The target is a 2Fe-2S iron-sulfur cluster-binding protein from Hydrogenophaga.

Target sequence: MSDITIPTIALTVQPGDRVFDAESGLTLLEALRRAGVLTHACDGGAGCTDACHVFVTEGRKSLSKTTREENERLDAIVGVGAKSRLACRAVLGDQPVTVEMPSFA

Starting binder sequence: SPEVYRLFRRIIRKLIKMRKSKSFKKLKERLLKIVLKNPKYRKIMMKQFDDYFNIEFDEDEIANLAPGEEVSEEEILKQIEEFEKLINQ

Computed backbone of the complex, before any changes:
Amino acid sequence: MSDITIPTIALTVQPGDRVFDAESGLTLLEALRRAGVLTHACDGGAGCTDACHVFVTEGRKSLSKTTREENERLDAIVGVGAKSRLACRAVLGDQPVTVEMPSFA
Amino acid sequence: SPEVYRLFRRIIRKLIKMRKSKSFKKLKERLLKIVLKNPKYRKIMMKQFDDYFNIEFDEDEIANLAPGEEVSEEEILKQIEEFEKLINQ
């Protein structure tokens, strides 16, 4: 497997309908950082803040599954809904993904 | 108020966990009626309501929605009544 191209998917960011190529296997945070959409530091641990909060409006099922711990952390964030994920914990799979950034408040 | 939205989400998550129960439809409709009667919260809460109930959750996701929480018709009805009191204050 010496000549492997890493699969990419289309990552669409709302608002603004901006589309980026994102490598499968990255966290959504890393993909969004490479796209210049997010800039905060987060290692996915205890210091995770609401800055990681995004809504996944398309391709939700291709992401790594939301764990019990992630749901508990999400529950503390104002504005969380059914499509909410923490970008630092959501791993990109093999399907296109659309995210909607929360209003920055 | 943040506590109103948090209770609302808890009720919805519990309802989704009991979605196969015979009481699901009546409890869901009761919650919906409370939201529709309140113009202050209606727009935001209806969006959240629709988003939650139109998503196809798989069994692993459902198990994680309200971890460690009691899911019974009696408990959910009690929370719906508490929610109705809070939203109408």
């Amino acid at each position: 497997m010496s000549d492997i191209t890493i699969p990419t998917i289309a990552l669409t960011v709302q608002p603004g309908d901006r589309v980026f190529d994102a490598e499968s296997g990255l966290t959504l945070l890393e993909a969004l950082r490479r796209a210049g959409v997010l800039t905060h530091a987060c290692d996915g641990g205890a210091g995770c803040t609401d800055a990681c909060h995004v809504f996944v409006t398309e391709g939700r099922k291709s992401l790594s599954k939301t764990t019990r711990e992630e749901n508990e952390r999400l529950d503390a964030i104002v504005g969380v809904g059914a499509k909410s994920r923490l970008a630092c914990r959501a791993v990109l799979g093999d399907q296109p993904v659309t995210v909607e950034m929360p209003s920055f408040a | 108020s943040p506590e109103v939205y948090r209770l609302f989400r808890r009720i919805i998550r519990k309802l989704i966990k009991m979605r196969k129960s015979k009481s699901f439809k009546k409890l869901k409709e009761r919650l919906l009626k409370i939201v529709l009667k309140n113009p202050k919260y209606r727009k935001i809460m209806m969006k959240q309501f629709d988003d939650y109930f139109n998503i196809e959750f798989d069994e692993d996701e459902i198990a994680n929605l309200a971890p460690g929480e009691e899911v019974s018709e009696e408990e959910i009805l009690k929370q719906i009544e508490e929610f109705e009191k809070l939203i109408n204050q």

All structures and outcomes here are computed rather than measured, with each effect judged by comparing predicted interfaces.

What do the binder substitutions Arg9→Lys and Glu61→Lys do? Arg9 binds the side chain and backbone of target Asp75 and touches Val80; Glu61 forms salt bridges with target Arg60 and Lys61.

Result: Predicted binding is weaker, and no reliable pose emerges. Placing a positive charge beside Arg60 and Lys61 may cause repulsion, though neither substitution is tested alone.

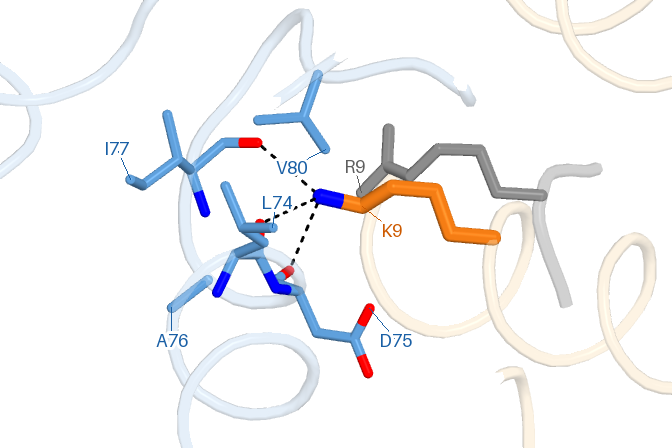
Arg9→Lys, with the old side chain in gray, the new in orange, and target residues including Asp75 and Val80 in blue. These views use one predicted model apiece and draw its polar contacts as dashes; only those that persist from model to model count as bonds in the text.

What about Gln48→Asn with Glu61→Phe? Gln48 only grazes target Val80, while Glu61 pairs with target Arg60 and Lys61.

Result: Predicted binding weakens, leaving the binder's placement uncertain. One likely cost is that phenylalanine cannot form salt bridges.

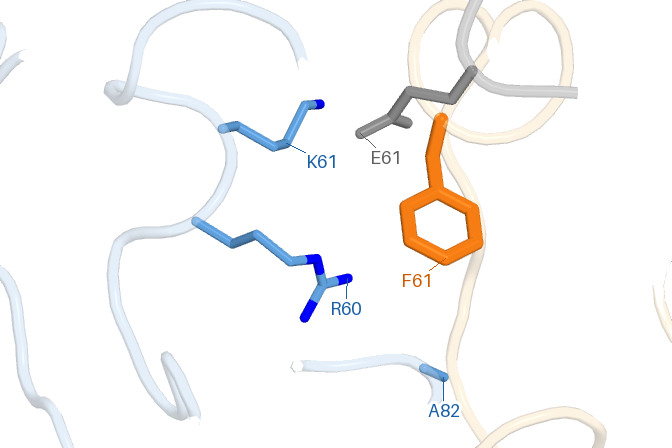
Glu61→Phe beside target Arg60, Lys61 and Ala82.

How do Tyr52→Val, Glu56→Asn and Asn64→Asp fare? Tyr52 rests on target Gly81 and Ala82, and Glu56's backbone hydrogen-bonds to target Arg60 and Lys61. Asn64 touches target Arg68 and hydrogen-bonds with Thr66 and Asn71.

Result: This step gives weaker predicted binding and no dependable pose. Valine may be too short to replace the ring, but the three effects cannot be separated.

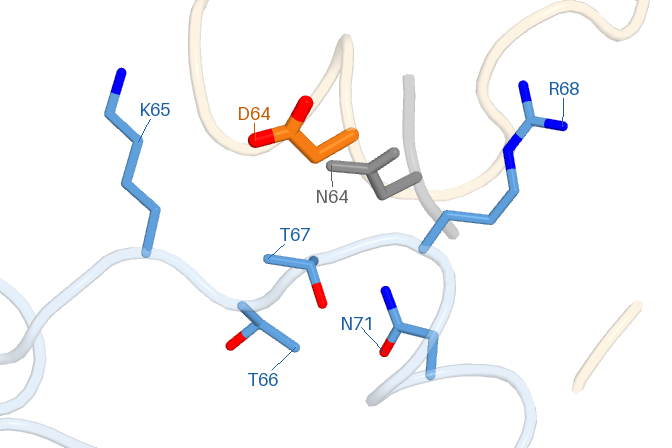
Asn64→Asp near target Thr66, Arg68 and Asn71.

What follows from Arg9→Pro and Asn64→Val? Arg9 engages target Asp75 and Val80; Asn64 meets target Thr66, Arg68 and Asn71.

Result: Predicted binding is about the same, and the parent sequence, the best so far, stays. Pro9 loses Asp75, but binder Arg10 now lies against it, perhaps compensating. Val64 touches target Thr66 and keeps the backbone hydrogen bond to Asn71, which needs no polar side chain.

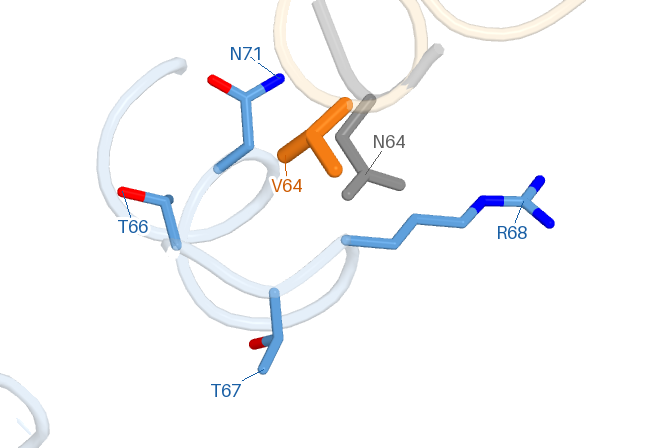
Asn64→Val with target Thr66, Arg68 and Asn71.

What happens with Asp51→Thr, Glu56→Lys and Asp58→Asn? Asp51 skims target Ala82 and Lys83, Glu56's backbone bonds to target Arg60 and Lys61, and Asp58 pairs with target Lys61 and Lys65.

Result: Binding is predicted to be weaker, with no trustworthy pose. Removing three acids and adding a lysine probably suits this positive patch poorly.

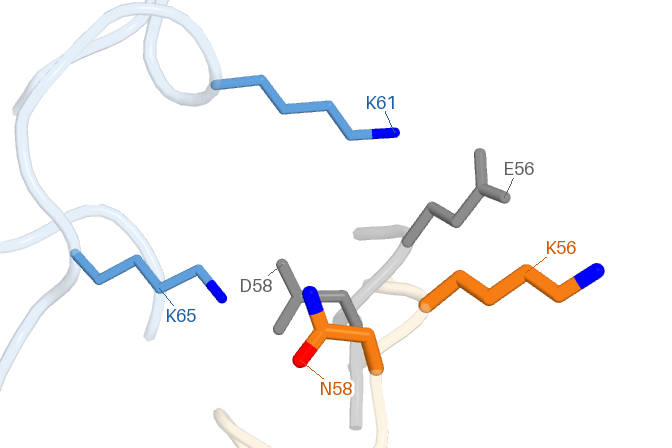
Glu56→Lys and Asp58→Asn near target Lys61 and Lys65.

And Arg6→Phe, Gln48→His and Asp58→Glu? Arg6 forms a salt bridge with target Asp75, Gln48 brushes target Val80, and Asp58 bridges target Lys61 and Lys65.

Result: Predicted binding hardly changes, so the parent sequence stands. The salt bridges at positions 6 and 58 go, but new contacts may offset them: Phe6 covers target Asp75, Ala76 and Val78, His48 meets target Gly81, and binder Asp51 pairs with target Lys83.

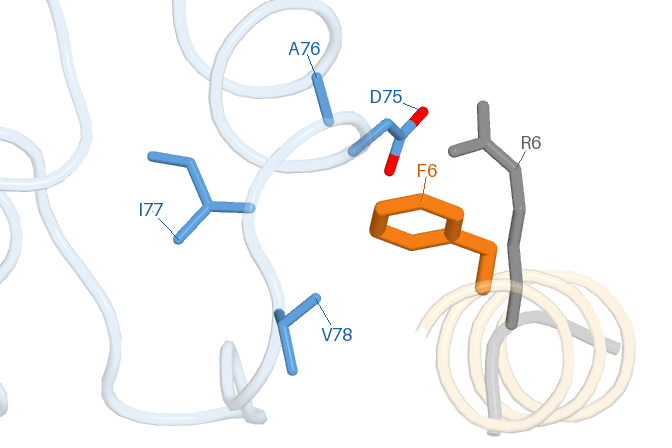
Arg6→Phe with target Asp75, Ala76 and Val78.

What does pairing Tyr52→Val with Glu61→Ser do? Tyr52 lies over target Gly81 and Ala82, and Glu61 bridges target Arg60 and Lys61.

Result: Predicted binding is weaker, and the binder cannot be placed reliably. Losing the broad ring, the negative charge or both could be responsible.

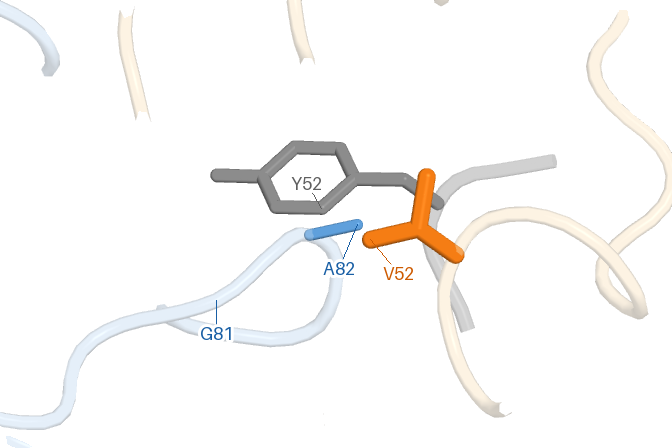
Tyr52→Val beside target Gly81 and Ala82.

How about Val4→Pro and Pro67→Leu? Val4, in the first helix, has no lasting target contact; Pro67, in a loop, leans on target Arg68.

Result: Predicted binding is much stronger, and this becomes the parent sequence. Leu67 settles against target Asn71 and Glu72, while binder Asp58 loses its bridge to target Lys61. Leucine's longer reach may improve the fit, though Pro4, still without steady contact, could act through the binder's shape.

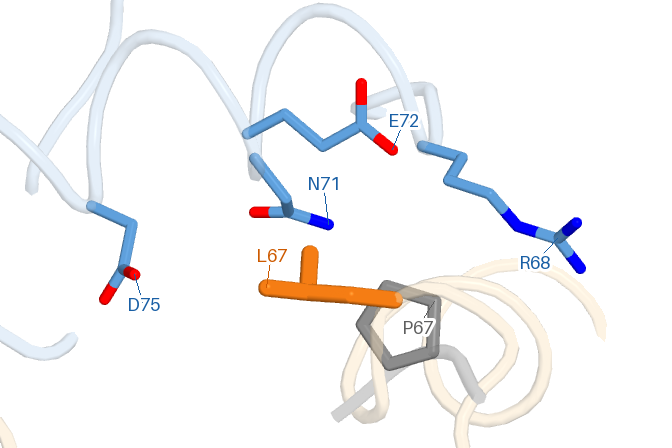
Pro67→Leu with target Arg68, Asn71 and Glu72.

What comes of Arg9→Lys, Arg10→Asn and Glu61→Lys? Both arginines now form salt bridges with target Asp75, as Glu61 does with target Arg60.

Result: Predicted binding is much weaker, with no convincing pose. Less positive charge near Asp75 and repulsion at Arg60 plausibly disrupt two charged patches at once.

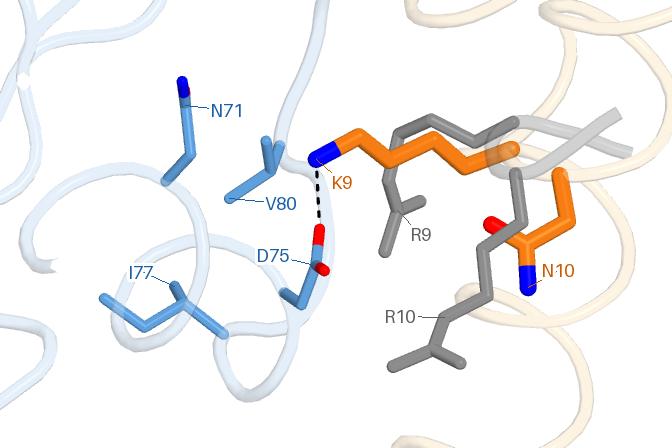
Arg9→Lys and Arg10→Asn near target Asn71, Asp75 and Val80.

What is the effect of Arg10→Ala with Leu67→Phe? Arg10 pairs with target Asp75, and Leu67 touches target Asn71 and Glu72.

Result: The pair weakens predicted binding. Ala10 makes no steady contact, Phe67 sits on target Arg68, and binder Glu56 loses its backbone bonds to the target. The missing charge or the bulkier ring may be the cause.

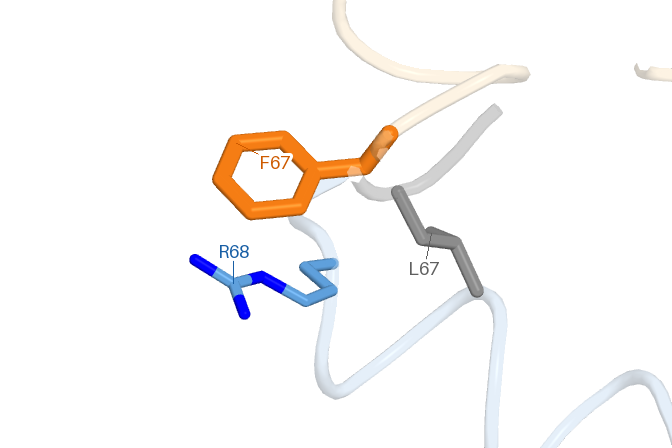
Leu67→Phe by target Arg68, with the old binder overlaid on the new pose.

What do Arg13→Ile, Glu56→Asp and Phe57→Asp change? Arg13 grazes target Asn71 and Asp75. In a binder loop, Glu56's backbone bonds to target Arg60 and Lys61, which Phe57 only brushes.

Result: Predicted binding is weaker, and the pose shifts. Asp57's backbone bonds to target Lys61, but Asp56 disengages and binder Asp60 loses its bridge to target Lys65. Ile13 just skims target Asn71. The contacts single out no cause.

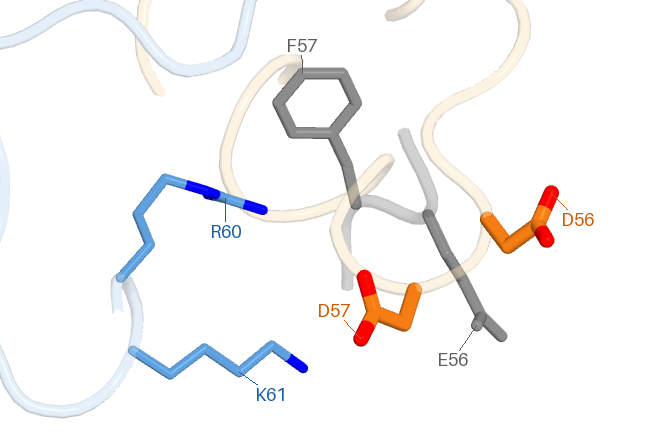
Phe57→Asp and Glu56→Asp near target Arg60 and Lys61, with the old binder overlaid on the new pose.

How does the design respond to Arg9→Gln and Asn64→Ser? Arg9 holds target Asp75 and Val80; Asn64, in the fourth helix, contacts target Thr66, Thr67, Arg68 and Asn71.

Result: Predicted binding becomes much weaker. Gln9 touches Asp75 and bonds to Val80's backbone but makes no salt bridge. Ser64 scarcely reaches the target, and binder Leu67 leaves target Asn71 and Glu72. Both positions tolerated substitution earlier, so the cost may partly reflect disturbing the newer Leu67 packing.

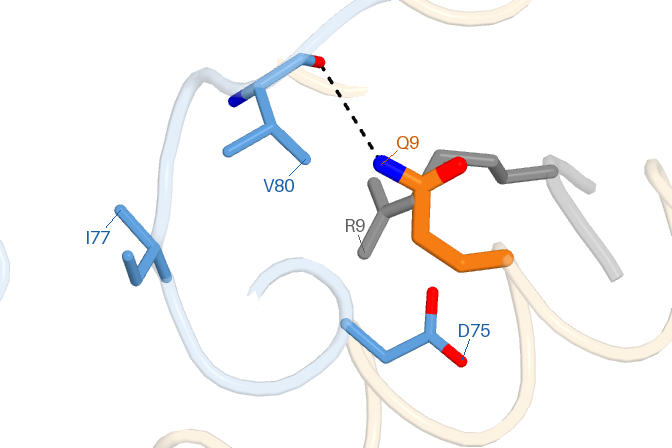
Arg9→Gln with target Asp75, Ile77 and Val80.

What about Arg9→His with Phe57→Tyr? Arg9 engages target Asp75 and Val80, while Phe57 lightly touches target Arg60 and Lys61.

Result: Weaker binding is predicted. His9 retains only Val80, Tyr57 grazes target Ala82, and binder Arg6 also leaves Asp75. Short, mostly neutral histidine probably serves that acid poorly, and this time no neighbor gains a compensating contact.

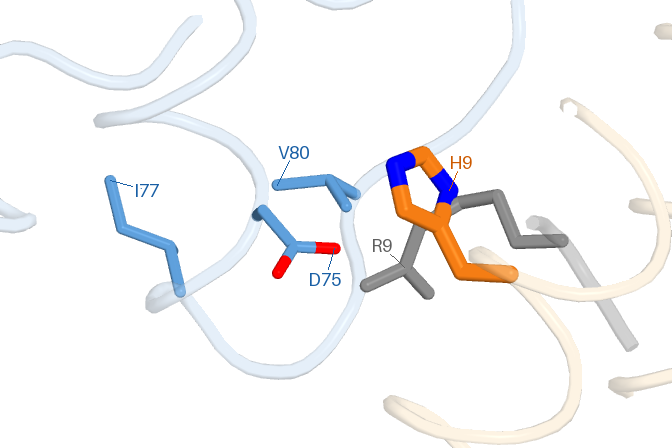
Arg9→His with target Asp75, Ile77 and Val80.

What do Pro2→Lys, Tyr5→Phe and Met18→Leu bring? All three old residues lie in the first helix, without steady target contact.

Result: Predicted binding is much stronger, and all three substitutions join the parent sequence. Lys2 forms a salt bridge with target Asp50, Phe5 rests on target Val78, and Leu18 makes no lasting contact. Binder Arg9 trades its bond to the backbone of target Asp75 for bonds to Asn71. An added charge pair and nonpolar contact probably help seat the helix, though no substitution is isolated.

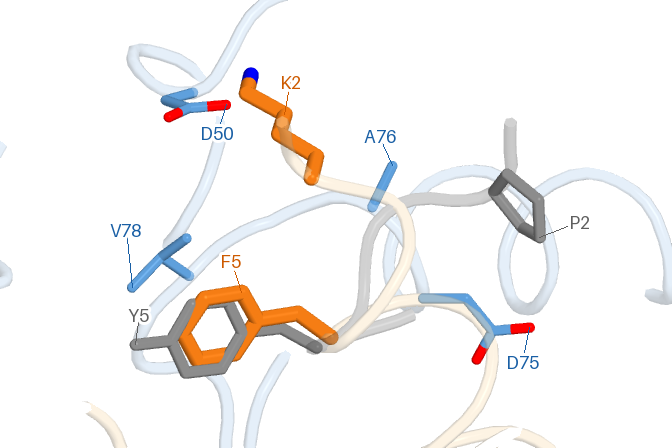
Pro2→Lys and Tyr5→Phe near target Asp50 and Val78, with the old binder overlaid on the new pose.

What happens with Phe5→Leu and Arg13→Glu? Phe5 covers target Val78; Arg13 now touches target Asn71 and pairs with Asp75.

Result: This step makes predicted binding much weaker. Neither new residue holds a contact, and binder Lys2 loses target Asp50. Leucine may fall short of Val78, while Asp75 probably repels glutamate.

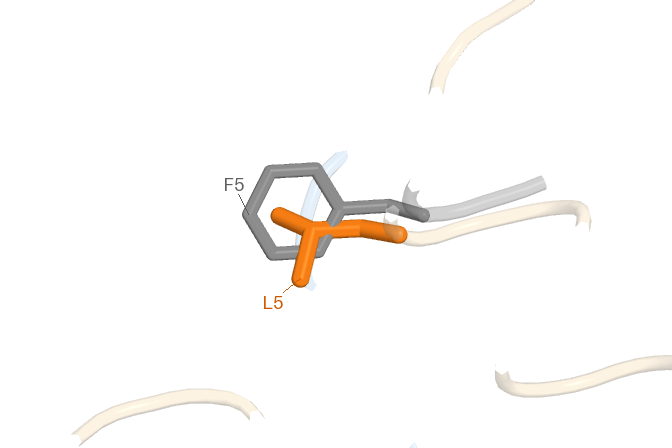
Phe5→Leu, with the old binder overlaid on the new pose and no target residue near enough to draw.

How do Arg6→Val, Arg13→Tyr and Glu61→Asp fare? Arg6 lies against target Asp75, their backbones hydrogen-bonded. Arg13 pairs with that same acid, and Glu61 bridges target Arg60 and touches Lys61.

Result: Predicted binding is far weaker. Val6 disengages, Tyr13 merely brushes Asp75, and Asp61 switches to target Lys65. Binder Lys2 and Phe5 also lose their partners. Removing two arginines may loosen the first helix, and aspartate may be too short for Arg60.

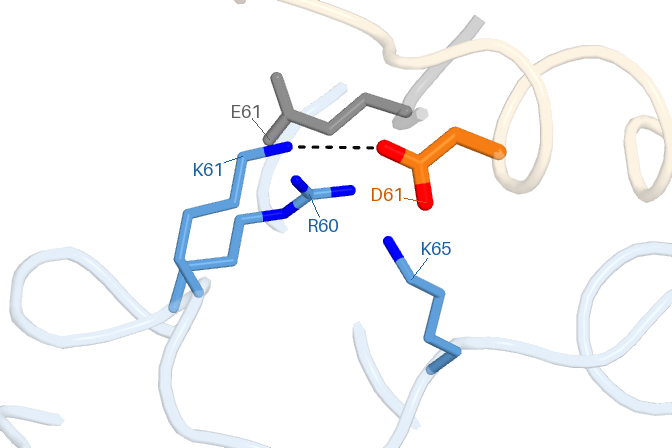
Glu61→Asp with target Arg60, Lys61 and Lys65.

Which design is best overall? It carries Pro2→Lys, Val4→Pro, Tyr5→Phe, Met18→Leu and Pro67→Leu, with a confidently modelled interface and much stronger predicted binding than the start.

Final binder sequence: SKEPFRLFRRIIRKLIKLRKSKSFKKLKERLLKIVLKNPKYRKIMMKQFDDYFNIEFDEDEIANLALGEEVSEEEILKQIEEFEKLINQ

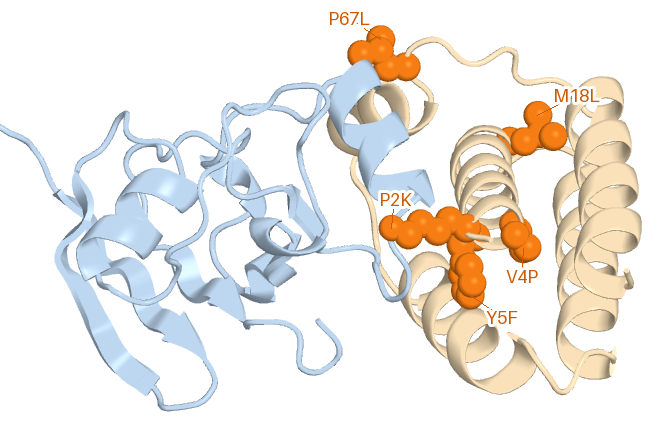
The final complex, with the target pale blue, the binder pale orange and side chains that differ from the start as orange spheres.

What does this target want from a binder? The predictions favor a positively charged first helix, with Lys2 facing target Asp50 and arginines at 6, 9 and 13 around target Asp75. Alongside them, binder Phe5 and Ile44 give target Val78 nonpolar partners. Binder Tyr52, Ile55 and Phe57 cover the target loop around Ala82, while acidic side chains, notably binder Glu61, suit target Arg60 and Lys61. Binder Asn64 and Leu67 fit the target stretch from Lys65 to Asn71, with the leucine ending up against Thr67 and Arg68.

The predictions disfavor combinations that strip arginines from around target Asp75 without replacement contacts, put like charges against either charged patch, shrink the binder's rings at 5 or 52, or enlarge its Leu67 to phenylalanine. Because every step combines substitutions, each preference for a single position remains an inference.